# Side-chain swaps in a minibinder for a Polycomb RING finger protein

The target is Polycomb group RING finger protein 5-B-like, from Euteleostomi.

Target sequence: MTSPRKHLVKDFNHFITCYVCKGYLIKPTTVTECLHTFCKSCIVQHFEDSNDCPKCGIQVHETNPREMLRLDNTLEEIIFKLVPGLREKEQQQEIEFWRSRKWKENGEGTLSVLVYP

Starting minibinder: QKLSEFIVELSRDELATIVSALIASQIDRLDVKSRNEESRRRRFERAEKRARKAMRAFAEIFSNVEDADEEFQELAKKLYAKFEKKLKRLRQ

Co-folded model of the target and the binder:
């Protein structure tokens, strides 16, 4: 029988935080050229205005840096285990995003879309 | 945001599983295909430097465990050996 021990989640911060948003990695996404990892939304948004890594500045690709991205599902699951409630919080935020979008569309007579998490 | 306020309870086996998976994640990035050998070599050198820095941070986590016994220390040694073996393979 193994006995649990308390650990501060911050001891893992080196491995589980995003340089861009300074929060825990959401859908951790690695830039294959420099191997820095960011939230998927953070790096995709950054690449709208840049072809360079936001942390180290190297050019990731001449024209389409999104091709140099790889999701890290193993790291995502580790982070969900380390940060209590994070998976549920992000699922709830996604649901609220779709509700906000549905409200905007409903006001102009558009079709309603049911979205499941 | 409030990253330092969370506490997680992990058994020795859970901690070993998490640390092993983090190490594997760092190493698996070394297998990304490259269009040329020079770019692959540069990426490997950066990844090795980061992986060694991560291994030192893991050692700090293990050393902060109060009353660590010999079994826990042997687990850490096995993880370091697995890491070095993988790097040796990829360097070739």
């Amino acid at each position: 029988m193994t006995s649990p021990r308390k650990h501060l989640v911050k001891d893992f911060n080196h491995f589980i935080t995003c340089y861009v948003c300074k929060g825990y990695l959401i859908k951790p996404t690695t830039v294959t050229e420099c191997l820095h990892t960011f939230c998927k939304s953070c790096i995709v948004q950054h690449f709208e205005d840049s072809n360079d890594c936001p942390k180290c500045g190297i050019q990731v690709h001449e024209t389409n840096p999104r091709e140099m991205l790889r999701l890290d599902n193993t790291l995502e699951e580790i982070i969900f285990k380390l940060v209590p409630g994070l998976r549920e919080k992000e699922q709830q935020q996604e649901i609220e995003f779709w509700r906000s979008r549905k409200w905007k569309e409903n006001g102009e007579g558009t079709l309603s879309v049911l979205v499941y998490p | 945001q409030k990253l330092s306020e969370f506490i997680v309870e992990l058994s020795r086996d859970e901690l070993a599983t998490i640390v092993s998976a983090l190490i594997a994640s760092q190493i698996d990035r070394l297998d990304v295909k490259s269009r040329n050998e020079e770019s692959r070599r540069r990426r490997f050198e950066r990844a090795e430097k980061r992986a060694r820095k991560a291994m030192r941070a893991f050692a700090e986590i293990f050393s902060n465990v109060e009353d660590a016994d010999e079994e826990f220390q042997e687990l850490a040694k096995k993880l370091y050996a697995k890491f070095e073996k993988k790097l040796k393979r990829l360097r070739q």

Every structure and binding outcome here is predicted by computation, and none has been measured.

## The binder's N-terminal loop, strand and adjoining helices

Round 1 combines L3F, S4A, L10Y and I18V, and the set is computed to be unfavorable. The swaps span the binder's opening loop, strand and first helix. Neither the starting design nor this variant docks convincingly, so contacts cannot explain the result. The starting design remains the parent sequence, the best so far and the basis for the next swaps.

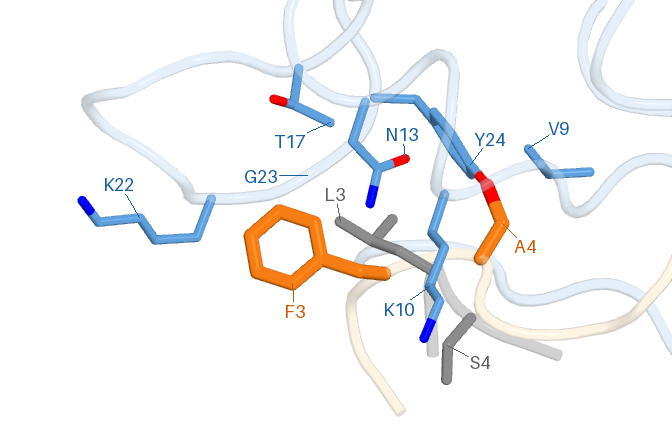
L3F and S4A near target Val9, Thr17 and Tyr24, with old side chains in gray, new ones in orange and target residues in blue. Dashes in these pictures mark polar contacts in a single prediction; some don't hold up in repeat predictions, and the text doesn't count them.

Round 2 puts I7P and L10F into the binder's strand, which is predicted to destabilize the complex. No reliable pose emerges. Proline lacks the backbone NH that strands use for pairing, a possible cost that cannot be separated from the bulkier Phe10.

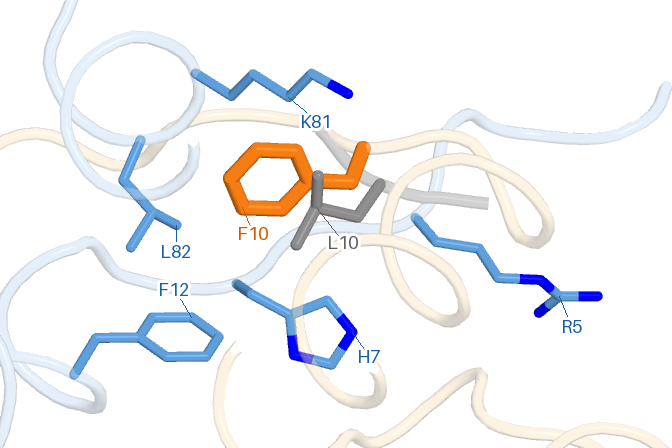
L10F with target Arg5, His7, Phe12 and Lys81.

In round 3, L22Q is expected to hurt. The placement stays uncertain, but trading leucine for a polar amide may weaken a hydrophobic face of the binder's first helix.

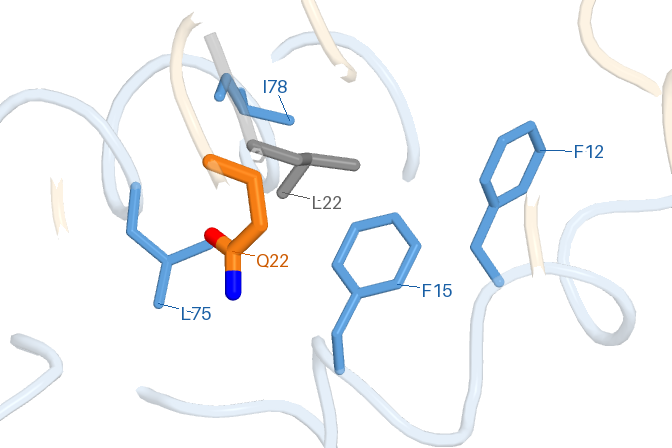
L22Q with target Phe12, Phe15, Leu75 and Ile78.

Round 4 brings E9P, L15A and R46H, with little predicted effect. These swaps alter the strand and the first two helices without settling the binder on the target, and the parent sequence is kept.

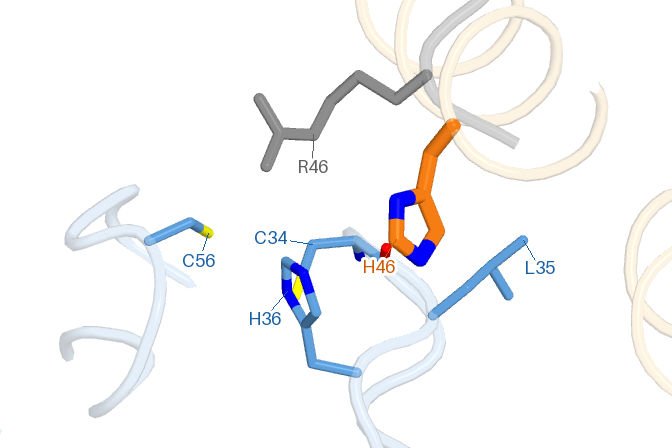
R46H with target Cys34, Leu35 and His36.

L3I, in round 5, is computed to be about neutral. The binder's Ile3, still hydrophobic but branched closer to the backbone, rests against target Thr17, Gly23 and Tyr24, whereas Leu3 has no dependable placement. These contacts bring no clear gain, so the swap is left behind.

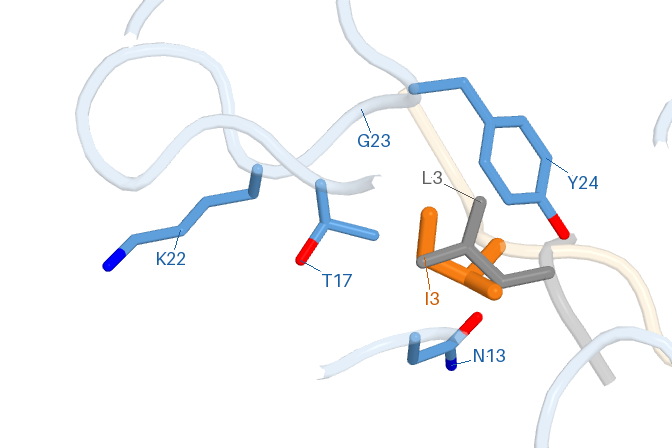
L3I with target Thr17, Gly23 and Tyr24.

Round 6 pairs V8Q with L10H and is predicted to destabilize the complex. Docking remains unresolved. Both swaps make the binder's strand more polar, perhaps removing surface that could be buried against the target.

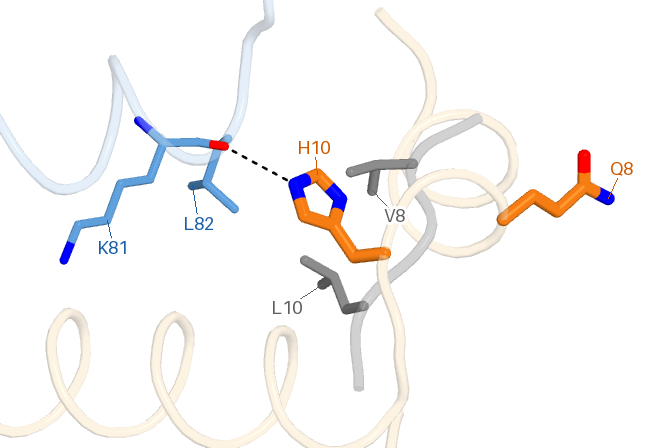
V8Q and L10H near target Lys81 and Leu82, with the old binder laid onto the new pose.

For round 7, V8S, S11E and R50Y together are expected to hurt. The strand loses a hydrophobic side chain, the following loop gains a negative charge and the second helix loses a positive one. Without a trustworthy pose, the cause stays open.

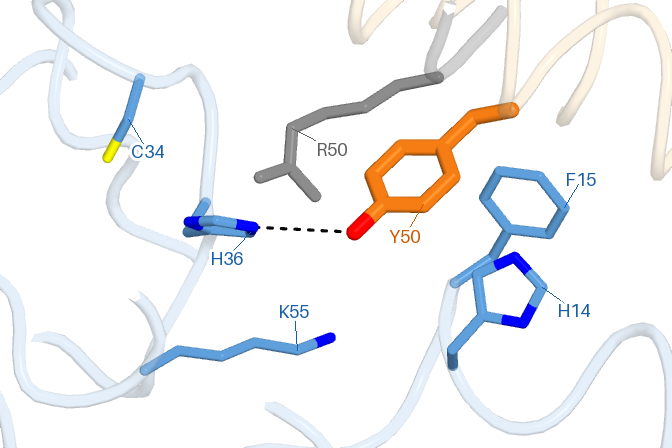
R50Y with target Phe15, Cys34, His36 and Lys55.

Round 8 tests I18R alone, and it is computed to be unfavorable. No firm contacts are available, but a long, charged side chain plausibly suits this spot on the first helix less well than compact, nonpolar isoleucine.

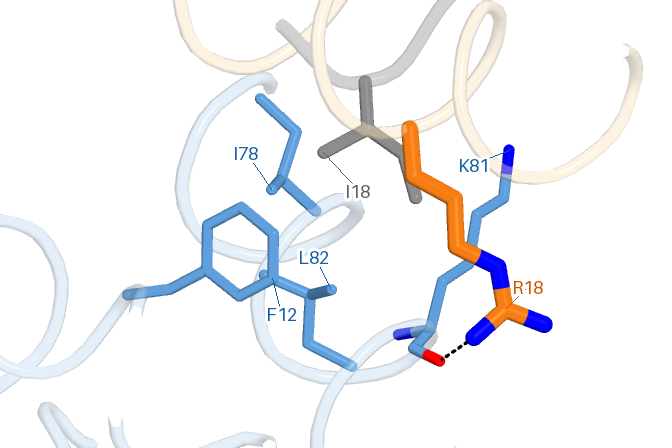
I18R with target Phe12, Ile78, Lys81 and Leu82.

Round 9 makes F6Y, L10P, R50K and A54S, a combination predicted to destabilize the complex. The binder again finds no clear position. Proline could disrupt its strand, though the other swaps cloud that reading.

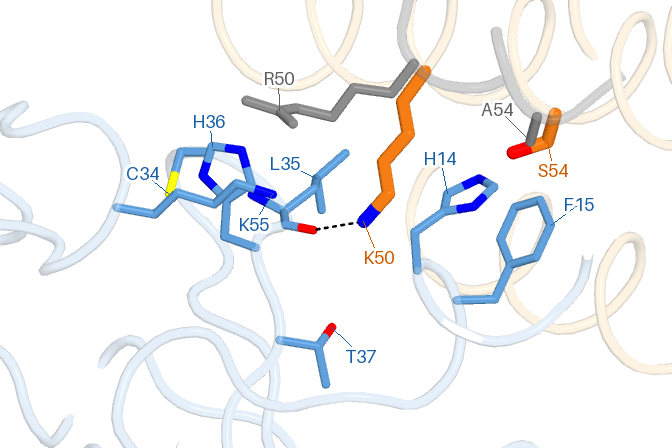
R50K and A54S with target Phe15, Cys34 and Lys55.

In round 10, L22K is expected to hurt, and the pose is still unreliable. Since glutamine also fares poorly here, binder position 22 probably prefers a nonpolar side chain.

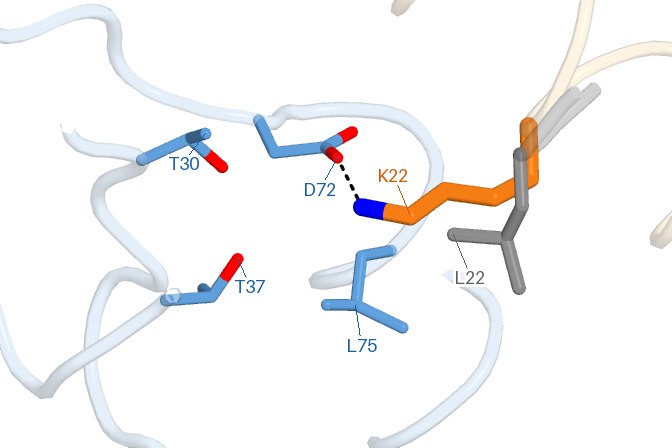
L22K near target Thr37, Asp72 and Leu75, with the old binder laid onto the new pose.

F6H and R50K, in round 11, leave predicted stability about level. Unlike the parent sequence, this variant has a defined placement. The binder's His6 leans on target Val9 and shares a backbone hydrogen bond with it, while the binder's Lys50 approaches target Lys55. Repulsion between the lysines may offset the gain, and neither swap is kept.

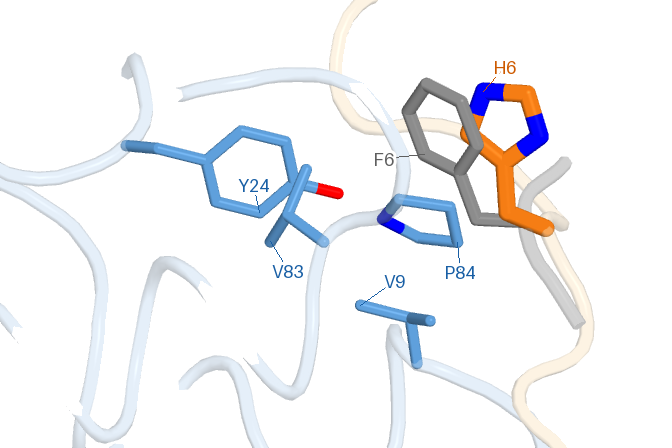
F6H with target Val9, Tyr24, Val83 and Pro84.

Round 12 isolates S4A, which is computed to make little difference. Removing this loop hydroxyl leaves the docking uncertain, and the parent sequence stands.

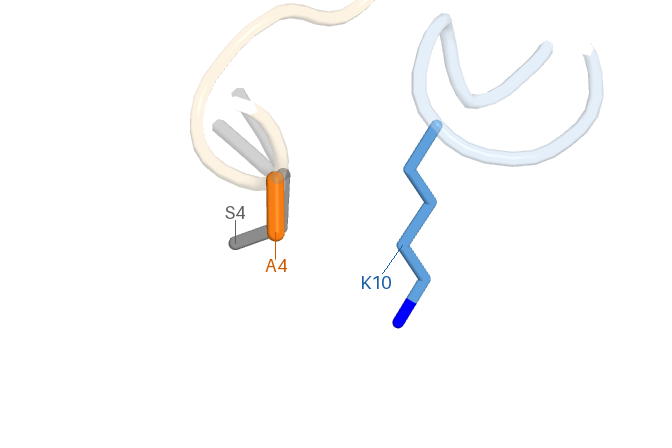
S4A with target Lys10.

## Along the first helix

Round 13 introduces D13Y, which is predicted to stabilize the complex. The binder now takes a defined pose, with Tyr13 against target Met1. An aromatic ring offers methionine a better surface than a carboxylate does, which may contribute. This variant becomes the parent sequence.

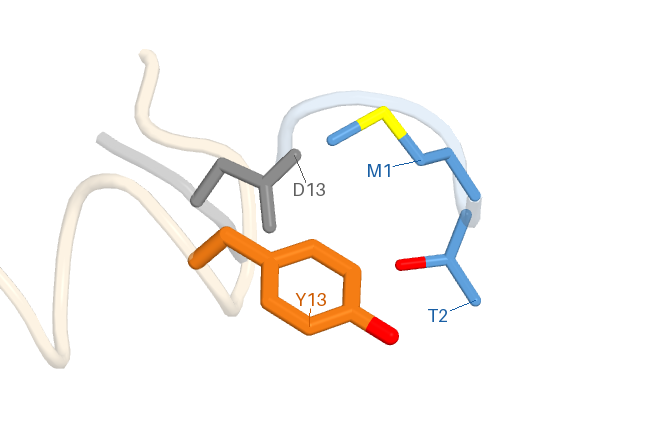
D13Y with target Met1 and Thr2.

In round 14, E5N and S25K together are computed to be favorable. The binder's Ser25 hydrogen-bonds to target Asp72; Lys25 instead forms a salt bridge with it and lies against target Leu75. Lysine's charged tip and nonpolar stem seem suited to this mixed patch. In the binder's loop, Asn5 grazes target Lys10, where Glu5 has no lasting partner.

Elsewhere, binder Val8, Leu10 and Leu15 gain contacts with target Leu82, Lys81 and His7, respectively, while binder Arg29 lets go of target Thr30 and Thr37. Both swaps carry forward, with the credit undivided.

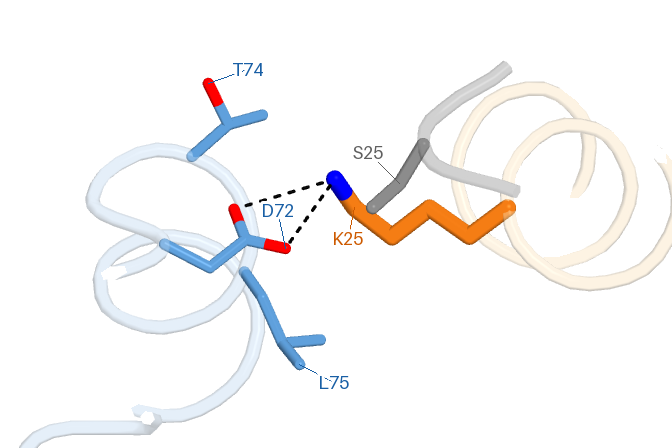
S25K with target Asp72, Thr74 and Leu75.

Round 15 makes the single swap R29I, and it is expected to help. The binder's Arg29 contacts target Leu35 and His36 and hydrogen-bonds to the Leu35 backbone, but it also sits near the positive target Lys55. Ile29 gives up the hydrogen bond and the charge, nestling against target Thr32 and Leu35.

The binder's second helix also engages: Arg43 forms a salt bridge with target Glu33, and Arg50 bonds to the backbone of target Cys34 and Leu35. Relief of repulsion and these new bonds probably outweigh the losses, including binder Gln26's contact with target Phe15. Ile29 joins the parent sequence.

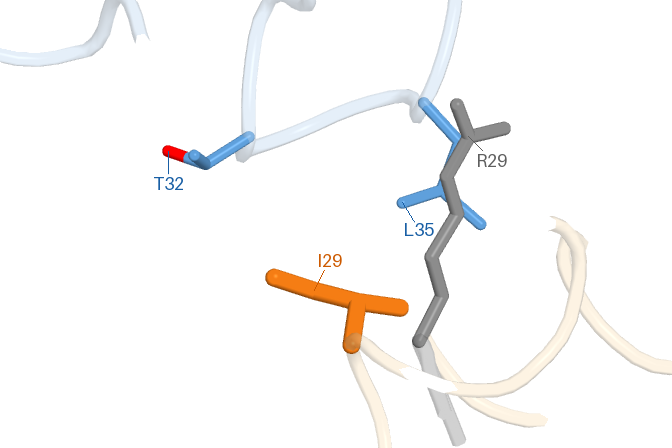
R29I with target Thr32 and Leu35, with the old binder laid onto the new pose.

## The N-terminal arm and the helical bundle

Round 16 combines K2P, F6A, A21V and A76L, and the group is predicted to stabilize the complex. The binder's Val21 fits against target Ile78, which Ala21 only brushes, so the larger side chain may fill a gap. Binder Ala6 sheds phenylalanine's packing with target Val9, Tyr24, Val83 and Pro84 but keeps the backbone hydrogen bond to Val9.

Binder Pro2 skims target Tyr24 just as lysine does, and position 76 in the third helix has no consistent target contact either way. Binder Leu15 regains target His7, while Leu3 loses target Thr17. All four swaps are retained, though none is isolated.

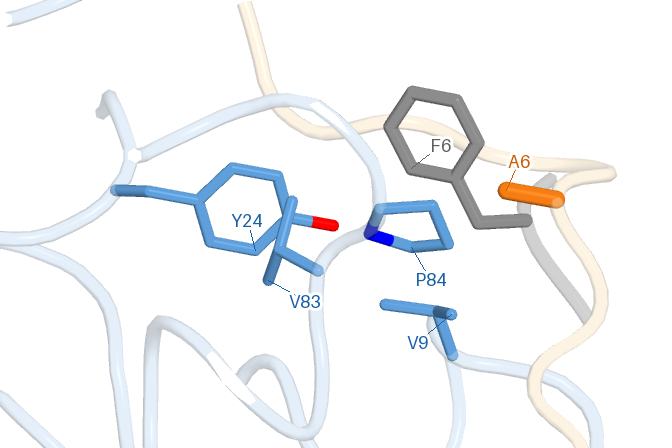
F6A with target Val9, Tyr24, Val83 and Pro84.

I7T, S11T and Q26D, in round 17, are computed to be favorable. Binder position 7 shifts its contact from target Lys6 to His7, with threonine preserving the branched shape that suits strands. Binder Thr11 keeps serine's contact with target Thr2 and adds Pro4, perhaps through its extra methyl. Binder Asp26 lightly touches target Leu35, where glutamine has no stable contact.

Binder Ile18 and Val21 also pick up target Phe12 and Thr74, respectively. The salt bridge from binder Lys25 to target Asp72 disappears, suggesting that it is dispensable. The trio enters the parent sequence.

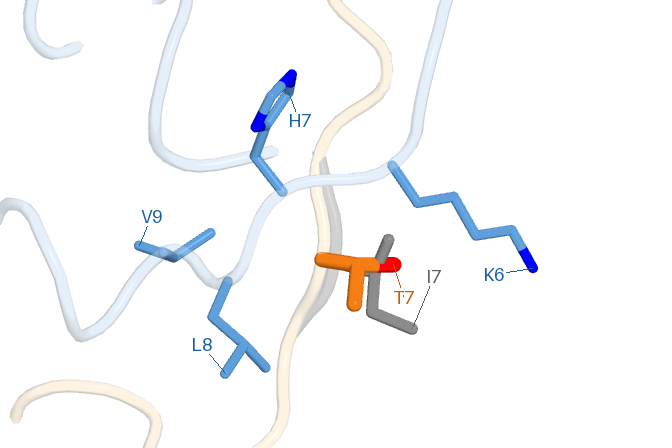
I7T with target Lys6, His7, Leu8 and Val9.

Round 18 applies Q1N, I23L and F72K, which are predicted to destabilize the complex severely. The binder's Phe72, in the third helix, lies against target Met1, and Lys72 loses that contact. Binder Asn1 gains only a glancing touch on target Lys22 and Gly23, and position 23 stays clear of the target.

The opening loop also rearranges: binder Leu3 gains packing but loses its backbone hydrogen bond to target Tyr24. Replacing a hydrophobic ring with a charge is a plausible cause, though not one tested alone. The swaps are discarded.

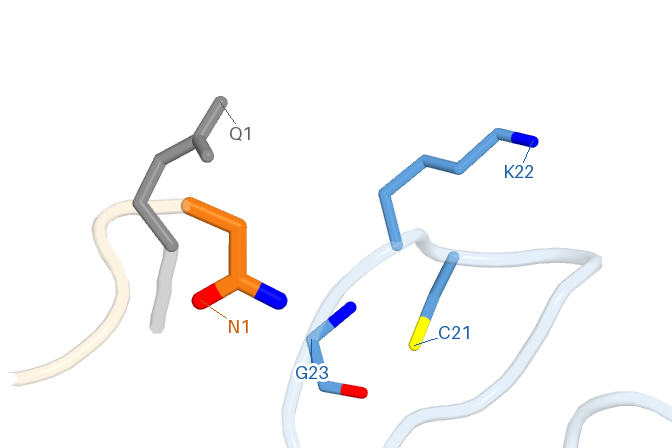
Q1N with target Cys21, Lys22 and Gly23.

In round 19, A6T, Y13T, L15D and L22F are expected to hurt. The binder's Phe22 extends leucine's contact with target Phe15 to Ile16, Leu75 and Ile78, and binder Thr6 adds target Pro84. However, binder Thr13 loses tyrosine's faint touch on target Met1. Binder Asp15 hardly reaches target His7, whereas Leu15 sits against both His7 and Phe12.

Binder Ile18 loses target Phe12 as well. A carboxylate beside this aromatic patch may cost more than the added packing returns. The parent sequence is unchanged.

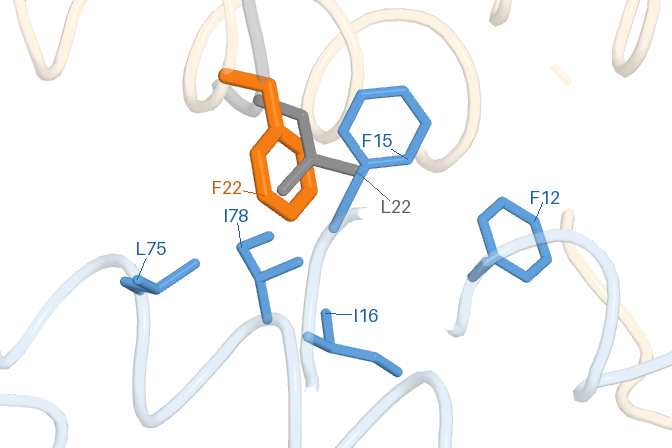
L22F with target Phe12, Phe15, Ile16, Leu75 and Ile78.

## The assembled interface

The best design is the one from round 17, carrying K2P, E5N, F6A, I7T, S11T, D13Y, A21V, S25K, Q26D, R29I and A76L. It is predicted to be far more favorable than the starting design, and its interface is modelled with confidence.

Final minibinder: QPLSNATVELTRYELATIVSVLIAKDIDILDVKSRNEESRRRRFERAEKRARKAMRAFAEIFSNVEDADEEFQELLKKLYAKFEKKLKRLRQ

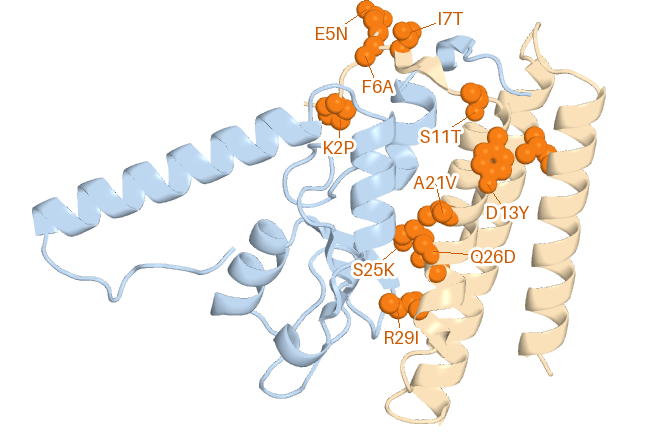
The whole final complex, with the target in pale blue, the binder in pale orange and side chains that differ from the start as orange spheres.

The predictions favor a binder that pairs its backbone with the target's N-terminal strand. Binder Ala6, Val8, Leu10 and Arg12 hydrogen-bond to target Val9, His7, Arg5 and Met1, respectively. Position 6 needs no large side chain, while Val8 and Leu10 supply nonpolar surface toward target Leu82 and Lys81. Every set that replaces either of those two is computed to be unfavorable.

They also favor an aliphatic face on the first helix. Binder Leu15, Ile18, Val21 and Leu22 cover target Phe12, Phe15, Thr74, Ile78 and Leu82, with binder Phe58 joining from the second helix. Binder Ile29 suits the patch around target Thr32 and Leu35, and binder Phe72 covers target Met1.

Around this core, the model pairs opposite charges: binder Glu14 with target Lys81, Arg35 with target Glu62, Arg42 with target Glu33, and Asp67 with target Arg5. The predictions argue against polar or charged side chains at binder position 22, and against arginine at 18 or 29. More tentatively, since those swaps come only in groups, they discourage aspartate at 15 and lysine at 72.